User: The target is the flagellar protein FliS from Campylobacterota: MGIEEYNQQNAISDDPYVLVLKLYEGVIKFLSFAKSAIQEGDIEKKFIYINKAIAIFDELRSVLDFDGGDVAYYLDGLYLYQIETLFSAGIDDNINSINQVMKVTQGLIEAWKDETGL

The starting nanobody, numbered sequentially along its chain, is: ELQLVESGGGLVQAGGSLTVSCAASGFTDSIRSMGWSRQAPGKERELVAMILQSGVSFYADTVEGRFTISRDNAKNTLYLQMNSLKPEDTAMYYCVAGARRPGGGFLAPELYWGQGTQVTVSG

The two are predicted to dock like this:
Amino acid sequence: MGIEEYNQQNAISDDPYVLVLKLYEGVIKFLSFAKSAIQEGDIEKKFIYINKAIAIFDELRSVLDFDGGDVAYYLDGLYLYQIETLFSAGIDDNINSINQVMKVTQGLIEAWKDETGL
Amino acid sequence: ELQLVESGGGLVQAGGSLTVSCAASGFTDSIRSMGWSRQAPGKERELVAMILQSGVSFYADTVEGRFTISRDNAKNTLYLQMNSLKPEDTAMYYCVAGARRPGGGFLAPELYWGQGTQVTVSG
């Protein structure tokens, strides 16, 4: 492999799975802010950050290709469940439900890193 | 084919401001997220900002509060407004788009990259 071919491969070879990891990390960050907002009684910030986390799960659903098989269906259902949980948590100020979504998301980060070698 | 062309890079003094832009062409209807990645000499590539179709944006800690990402979906153009620039912001800035194309990846978007635009911050 020549230097020129190596440079072409590296310039094109950024892993699409890095973006998915950044989305998962965004969920963790926004939900951390949502929990802080609940603790401070800041209703506006609570919904801003919960809605940002929901938007991430919607984006993750939008890139799934169900011709790819059962994993895509599983992830779609899992992401939808997180959205529903967050919607309810925003209404009830349920920090435990937010923690559950964060725990699922952290599990996805770990599984994703294992599958992609990131 | 989806193509991304960056522009607006240049030399700027520390503390100054600069806007870089990225024009997308081709099958742009499949674009989902877009972002800016940068690479300084001797460093790993860093995703500094990303924006979803919804308008939700993300920033690296190193640029949060100073950089603003935006997109004009009608023009298929991505912007990065960089304020309070520091010499550490000197890098090649690459536009990146995540798109879903028929027959492509099924759990993640396909990534498309521009050629980059150089930003150099002196002082």

Expert: Every structure and outcome here is a computed prediction, with no lab measurement behind it.

User: Rate S57E/G98L: is it predicted to help, hurt, or be neutral?

Expert: It hurts badly in the prediction. In the starting nanobody, S57 in CDR2 only grazes target F30, and G98 in CDR3 grazes target L19. The variant has no reliable bound structure. A leucine may not fit where glycine sits, but the two effects cannot be separated. The starting design remains the parent sequence.

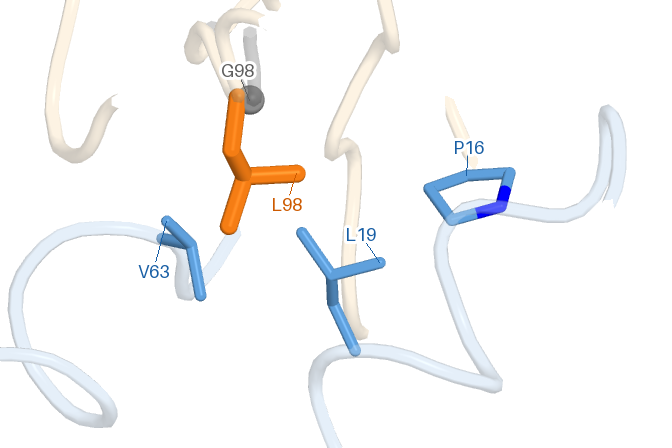
G98L is shown with the old residue in gray, the new side chain in orange, and target P16, L19 and V63 in blue. Each close-up shows one of several predicted models, with close polar atoms joined by dashes; the text counts only contacts that most of the models share.

User: Does R32I hurt predicted binding?

Expert: Yes, severely, so it is dropped. R32 in CDR1 rests against target V63, and with isoleucine the nanobody cannot be placed with confidence. Although valine is hydrophobic, this position may need arginine's reach or polar tip, which a short, branched side chain lacks.

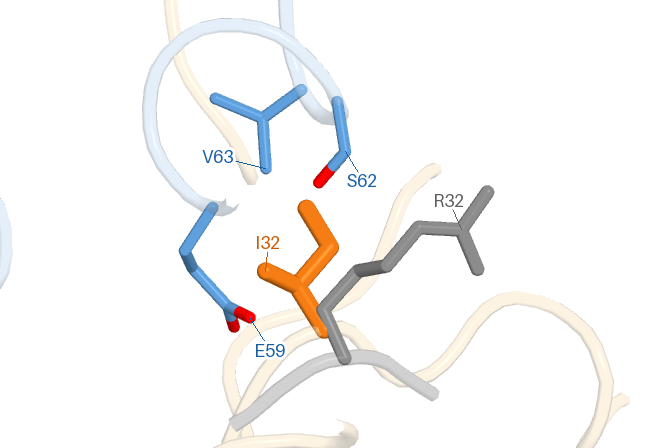
R32I is overlaid on the parent's pose, beside target E59, S62 and V63.

User: What is the expected affinity change for L52K/F106K?

Expert: A large decrease. L52 in CDR2 lies against target I56 and E59, while F106 in CDR3 touches target D65 and G68 and shares a backbone hydrogen bond with D65. No dependable complex emerges with the lysines. Nearby acidic residues apparently do not compensate for replacing these hydrophobic side chains with charges.

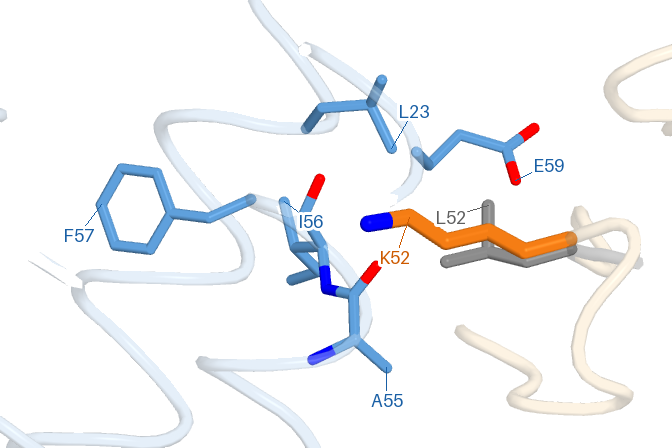
L52K is overlaid on the parent's pose, near target L23, I56 and E59.

User: How does L52Y/F106W rate: helpful, harmful, or neutral?

Expert: Very harmful, by prediction, so the parent sequence stands. The same two positions now carry larger aromatic rings, and again the binding mode is too uncertain to read contacts from. Extra bulk may be the problem, though either substitution could be responsible.

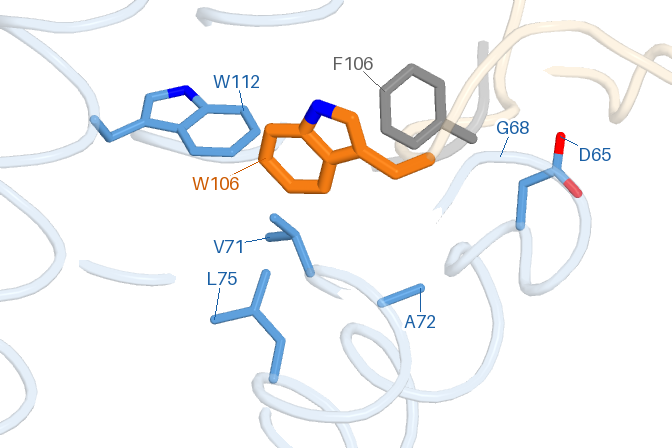
F106W is shown with target D65, V71, L75 and W112.

User: Does Q53H/L107Y hurt binding?

Expert: No, predicted binding is essentially unchanged. Q53 in CDR2 hardly reaches target E59, whereas H53 hydrogen-bonds to it through the backbone. In CDR3, Y107 keeps leucine's contacts with the target's hydrophobic patch of V71, A72, L75 and W112, and adds a hydrogen bond to the backbone of target G68. The added bonds bring no net benefit, and neither substitution is kept.

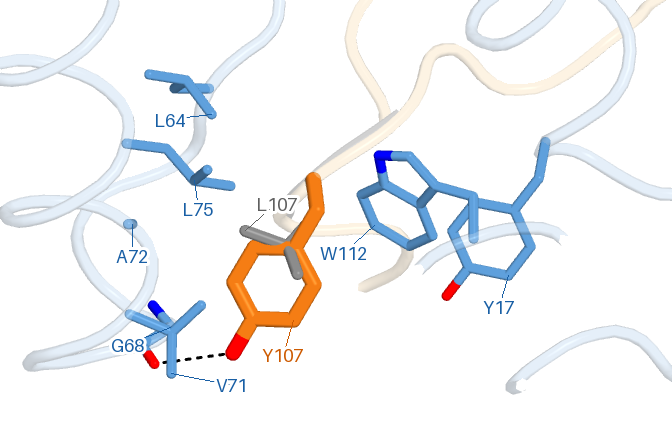
L107Y is shown with target G68, V71, A72, L75 and W112.

User: What affinity change is expected for P102R?

Expert: An increase, and P102R enters the parent sequence. P102 in CDR3 has no stable contact, and arginine only brushes target D65. Around it, however, the backbones of binder G103 and G105 gain hydrogen bonds to D65, and binder L107 reaches target L64, while binder F106 stops packing against D65 and G68. The benefit may be indirect, with the loss of proline letting this version of the loop settle differently.

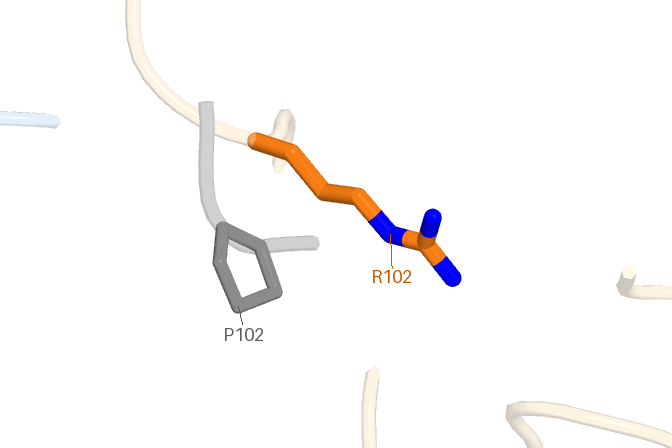
P102R is shown with no target residue near enough to draw.

User: Rate L107E: helps, hurts, or neutral?

Expert: It hurts predicted binding and is discarded. Binder L107 contacts target L64, V71, A72, L75 and W112, of which glutamate retains only L75 and W112. The backbone bond between binder F106 and target D65 also disappears. A carboxylate is probably costly to bury in such a nonpolar patch.

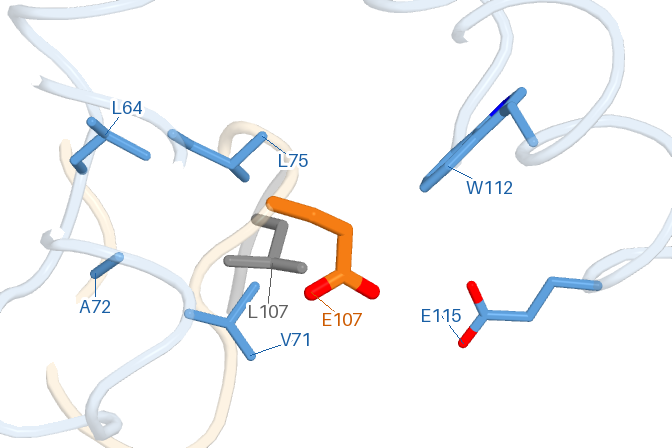
L107E is shown with target L64, V71, L75 and W112.

User: Does P109L hurt binding?

Expert: No, it is predicted to help, and it is carried forward. P109 in CDR3 touches target V20 and V63, while leucine spans P16, L19 and V63, plausibly fitting this hydrophobic surface better. Other contacts shift too: binder R102 gains a salt bridge to target D65, binder G103 loses its bond there, and binder R100 trades packing against target V63 for a hydrogen bond to the S62 backbone.

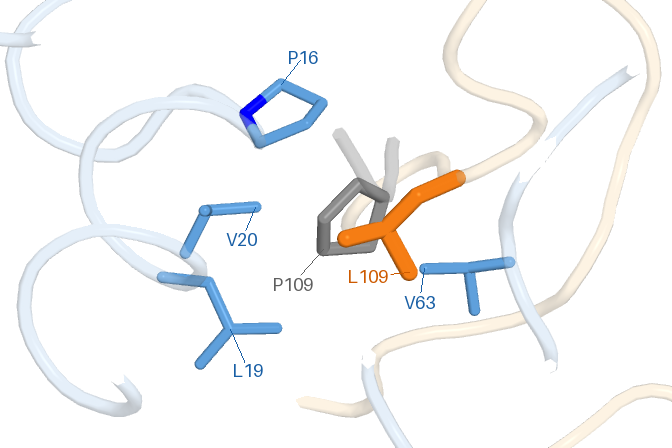
P109L is shown with target P16, L19, V20 and V63.

User: What is the expected affinity change for R102K/L107M?

Expert: None to speak of, so neither is kept. Lysine preserves arginine's salt bridges to target D65 and D67, as suits their shared charge. Binder L107, which in the current parent sequence lies against target Y17 and V20, contacts V63 instead as methionine. One hydrophobic contact seems to stand in for another.

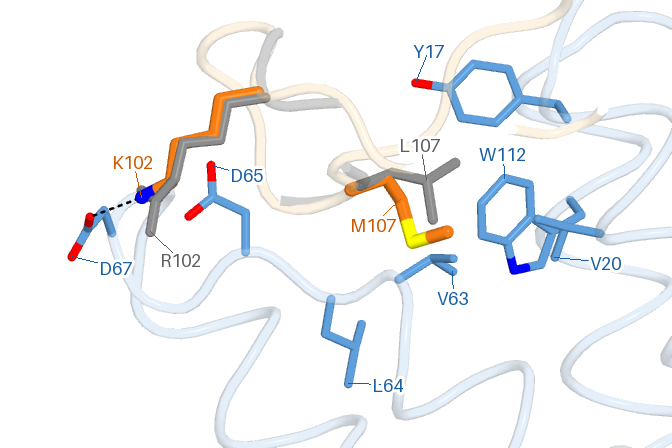
R102K/L107M is shown with target Y17, V20, V63, D65 and D67.

User: Is F106L helpful, harmful, or neutral?

Expert: Neutral in the prediction, and F106 stays. It now occupies the target patch of V71, A72, L75 and W112 that binder L107 held earlier. Leucine covers that patch, adds target L64 and keeps the backbone bond to D65, while polar contacts rearrange elsewhere. An aromatic ring therefore seems optional here.

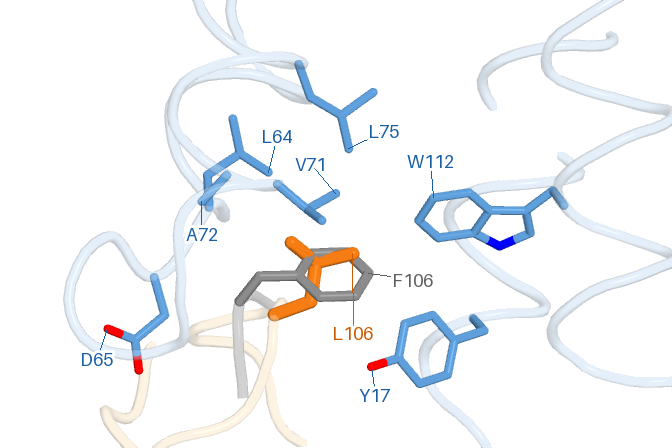
F106L is shown with target L64, D65, V71, A72, L75 and W112.

User: Does the reversion R102P hurt binding?

Expert: No, computed binding is about the same, and R102 stays. Proline gives up the salt bridges to target D65 and D67 and only skims D65. Those bridges apparently add little, and the earlier advantage of arginine may depend on how the loop sits without L109.

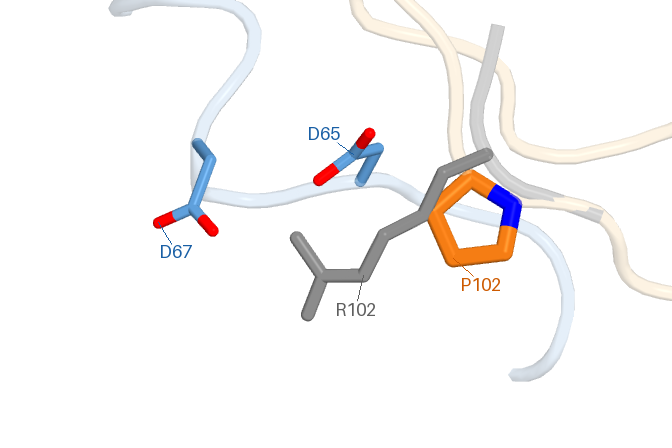
R102P is shown with target D65 and D67.

User: What affinity change is expected for S57A/E110K?

Expert: An increase, and both join the parent sequence. Binder position 57 grazes target F30 before and after, and position 110 in CDR3 has no lasting contact either way. Elsewhere, binder R32 gains a hydrogen bond to target S62, and binder L107 reaches target P16. The substituted residues' own contacts do not explain the gain, and neither can be credited alone.

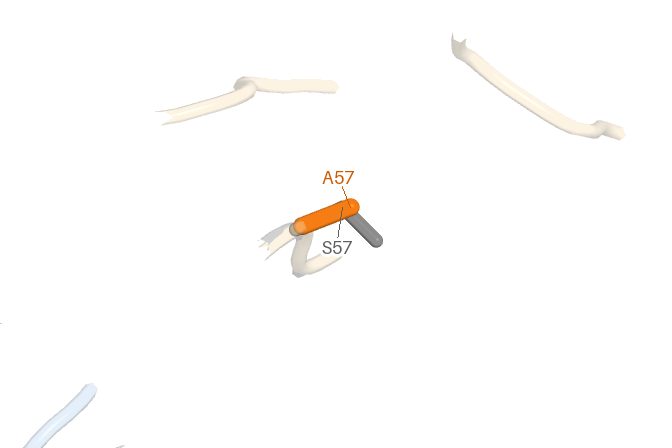
S57A is shown with no target residue within drawing range.

User: Rate L107Y on this parent sequence: helps, hurts, or neutral?

Expert: It hurts modelled binding. Leucine contacts target P16, Y17, V20 and V63. Tyrosine loses P16 but adds target L60, L64, L75 and W112, plus hydrogen bonds to Y24 and Y79, while binder R102 stops packing against target D65. More contacts need not be better. Tyrosine is tolerated alongside Q53H in the earlier loop arrangement, so its bulk may be harder to accommodate in this one.

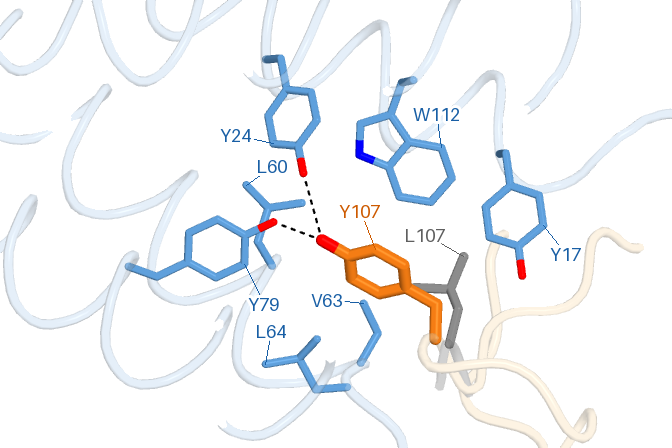
L107Y is shown with target Y17, Y24, L60, Y79 and W112.

User: Does R100F/L111Y hurt binding?

Expert: Yes, the predicted loss is large. In CDR3, R100 hydrogen-bonds to the target backbone at S62 and L64, which phenylalanine cannot do; it simply leans on V63. Binder L111 covers target D15, P16 and L19, whereas tyrosine keeps only L19. Binder R32, Q53 and A108 lose contacts as well. Either substitution could drive the damage, and both are dropped.

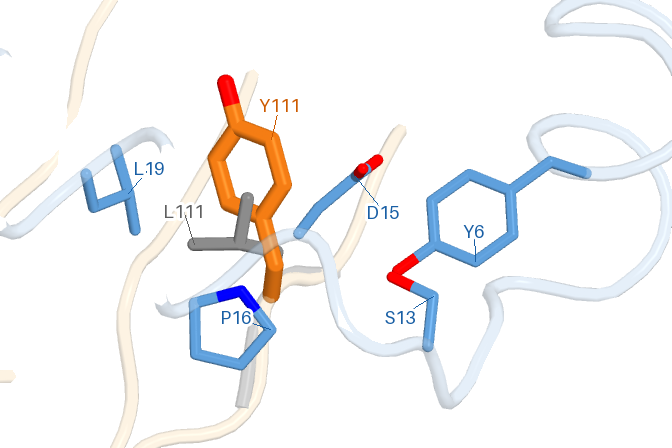
L111Y is shown near target D15, P16 and L19, with the parent overlaid on the variant's pose.

User: What is the expected affinity change for Q53Y?

Expert: Essentially none, so it is not adopted. Both residues hydrogen-bond to target E59 through the binder's backbone, which probably explains why exchanging these side chains matters little.

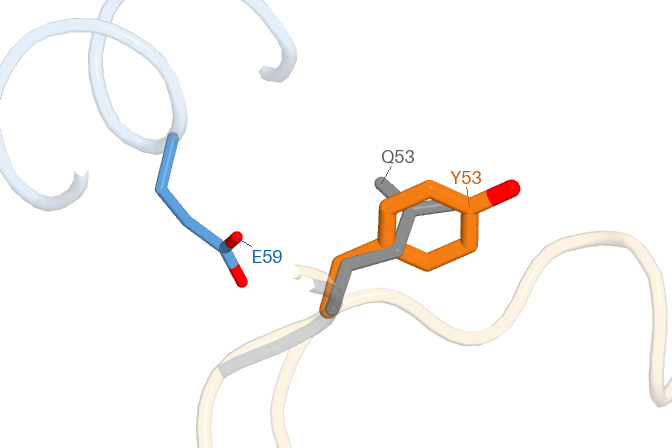
Q53Y is shown with target E59.

User: How does F106R rate: helpful, harmful, or neutral?

Expert: Harmful, by prediction. Arginine keeps the backbone bond to target D65 and the contact with V71, and forms a salt bridge with E115, but it loses A72, L75 and W112. Binder S33 and Q53 also lose their bonds to target E59. Since leucine is tolerated here, hydrophobic coverage seems worth more than the new charge pair.

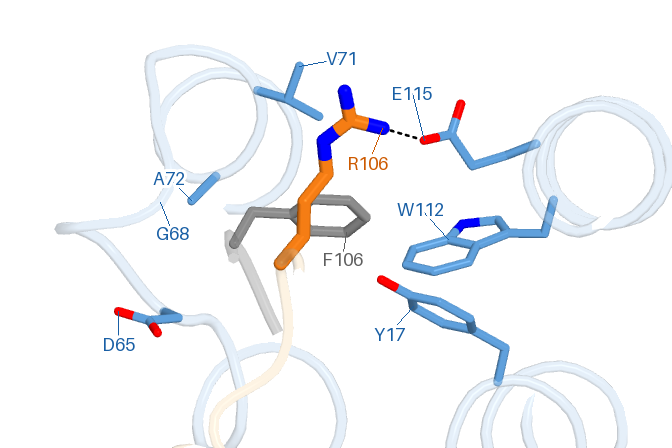
F106R is shown with target D65, V71, A72, W112 and E115.

User: Does M50G/Y59S hurt binding?

Expert: Yes, predicted binding weakens, and the parent sequence stands. M50 in CDR2 nestles against target L19 and L23, contacts that vanish with glycine. Binder position 59 only skims target K29 as either residue, and the bonds from binder S33 and Q53 to target E59 are lost. The missing methionine packing is the likelier cause, though no variant isolates it.

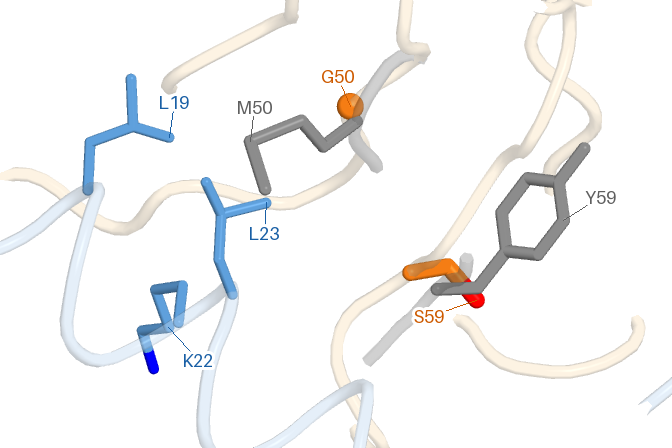
M50G/Y59S is shown with target L19, K22 and L23.

User: What affinity change is expected for Q53P/F58L?

Expert: An increase, and both are kept. In CDR2, P53 packs against target E59 in place of the backbone hydrogen bond, and L58 retains target L23 and F30 while adding K22. Binder R32 gains a salt bridge to E59 as binder S33 loses its bond there. Binder L52 reaches target L23, and binder L107 exchanges target P16 and V63 for W112. The pair may seat CDR2 more snugly against the helices, but their shares are unknown.

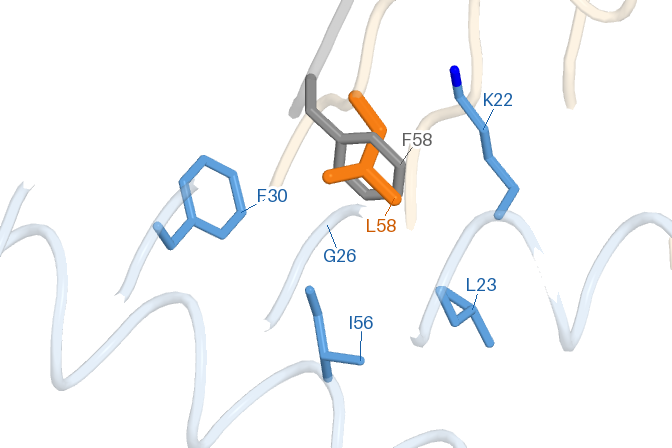
F58L is shown with target K22, L23, G26 and F30.

User: Which design comes out best overall?

Expert: The one carrying Q53P/S57A/F58L/P102R/P109L/E110K, which has a confidently modelled interface and is predicted to be far better than the start.

Its sequence is: ELQLVESGGGLVQAGGSLTVSCAASGFTDSIRSMGWSRQAPGKERELVAMILPSGVALYADTVEGRFTISRDNAKNTLYLQMNSLKPEDTAMYYCVAGARRRGGGFLALKLYWGQGTQVTVSG

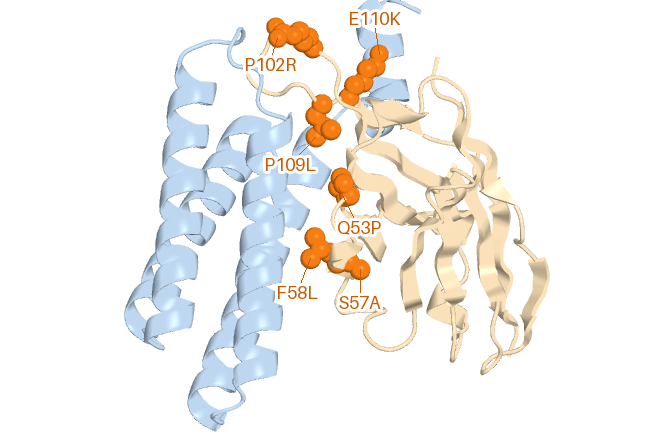
The final complex shows FliS in pale blue and the nanobody in pale orange, with side chains that differ from the start as orange spheres.

User: What does this target want from a binder?

Expert: The predictions favor hydrophobic side chains of moderate size against its helices. In CDR3, that means phenylalanine or leucine at 106 for target V71, A72, L75 and W112, with a backbone bond to D65. Leucines suit binder 107 near target Y17 and W112, 109 near P16 and V63, and 111 near P16 and L19. In CDR2, binder M50, L52, V56 and L58 cover the surface around target L19, L23, F30 and I56, with P53 against target E59.

Polar contacts surround this core. Binder R32 pairs with target E59 and S62, and framework D61 and E64 pair with target K29, although no variant tests those framework residues. Binder 102 reaches target D65 and D67, but its charge appears dispensable once L109 is present.

The predictions disfavor charge at binder 106 or 107, tyrosine at 107 in the rearranged loop, and isoleucine at 32. Paired substitutions also suggest, less certainly, avoiding lysine or tyrosine at 52, glycine at 50, and the combinations S57E/G98L and R100F/L111Y. Because CDR3 can shift, a substitution is best judged again whenever its neighbors change.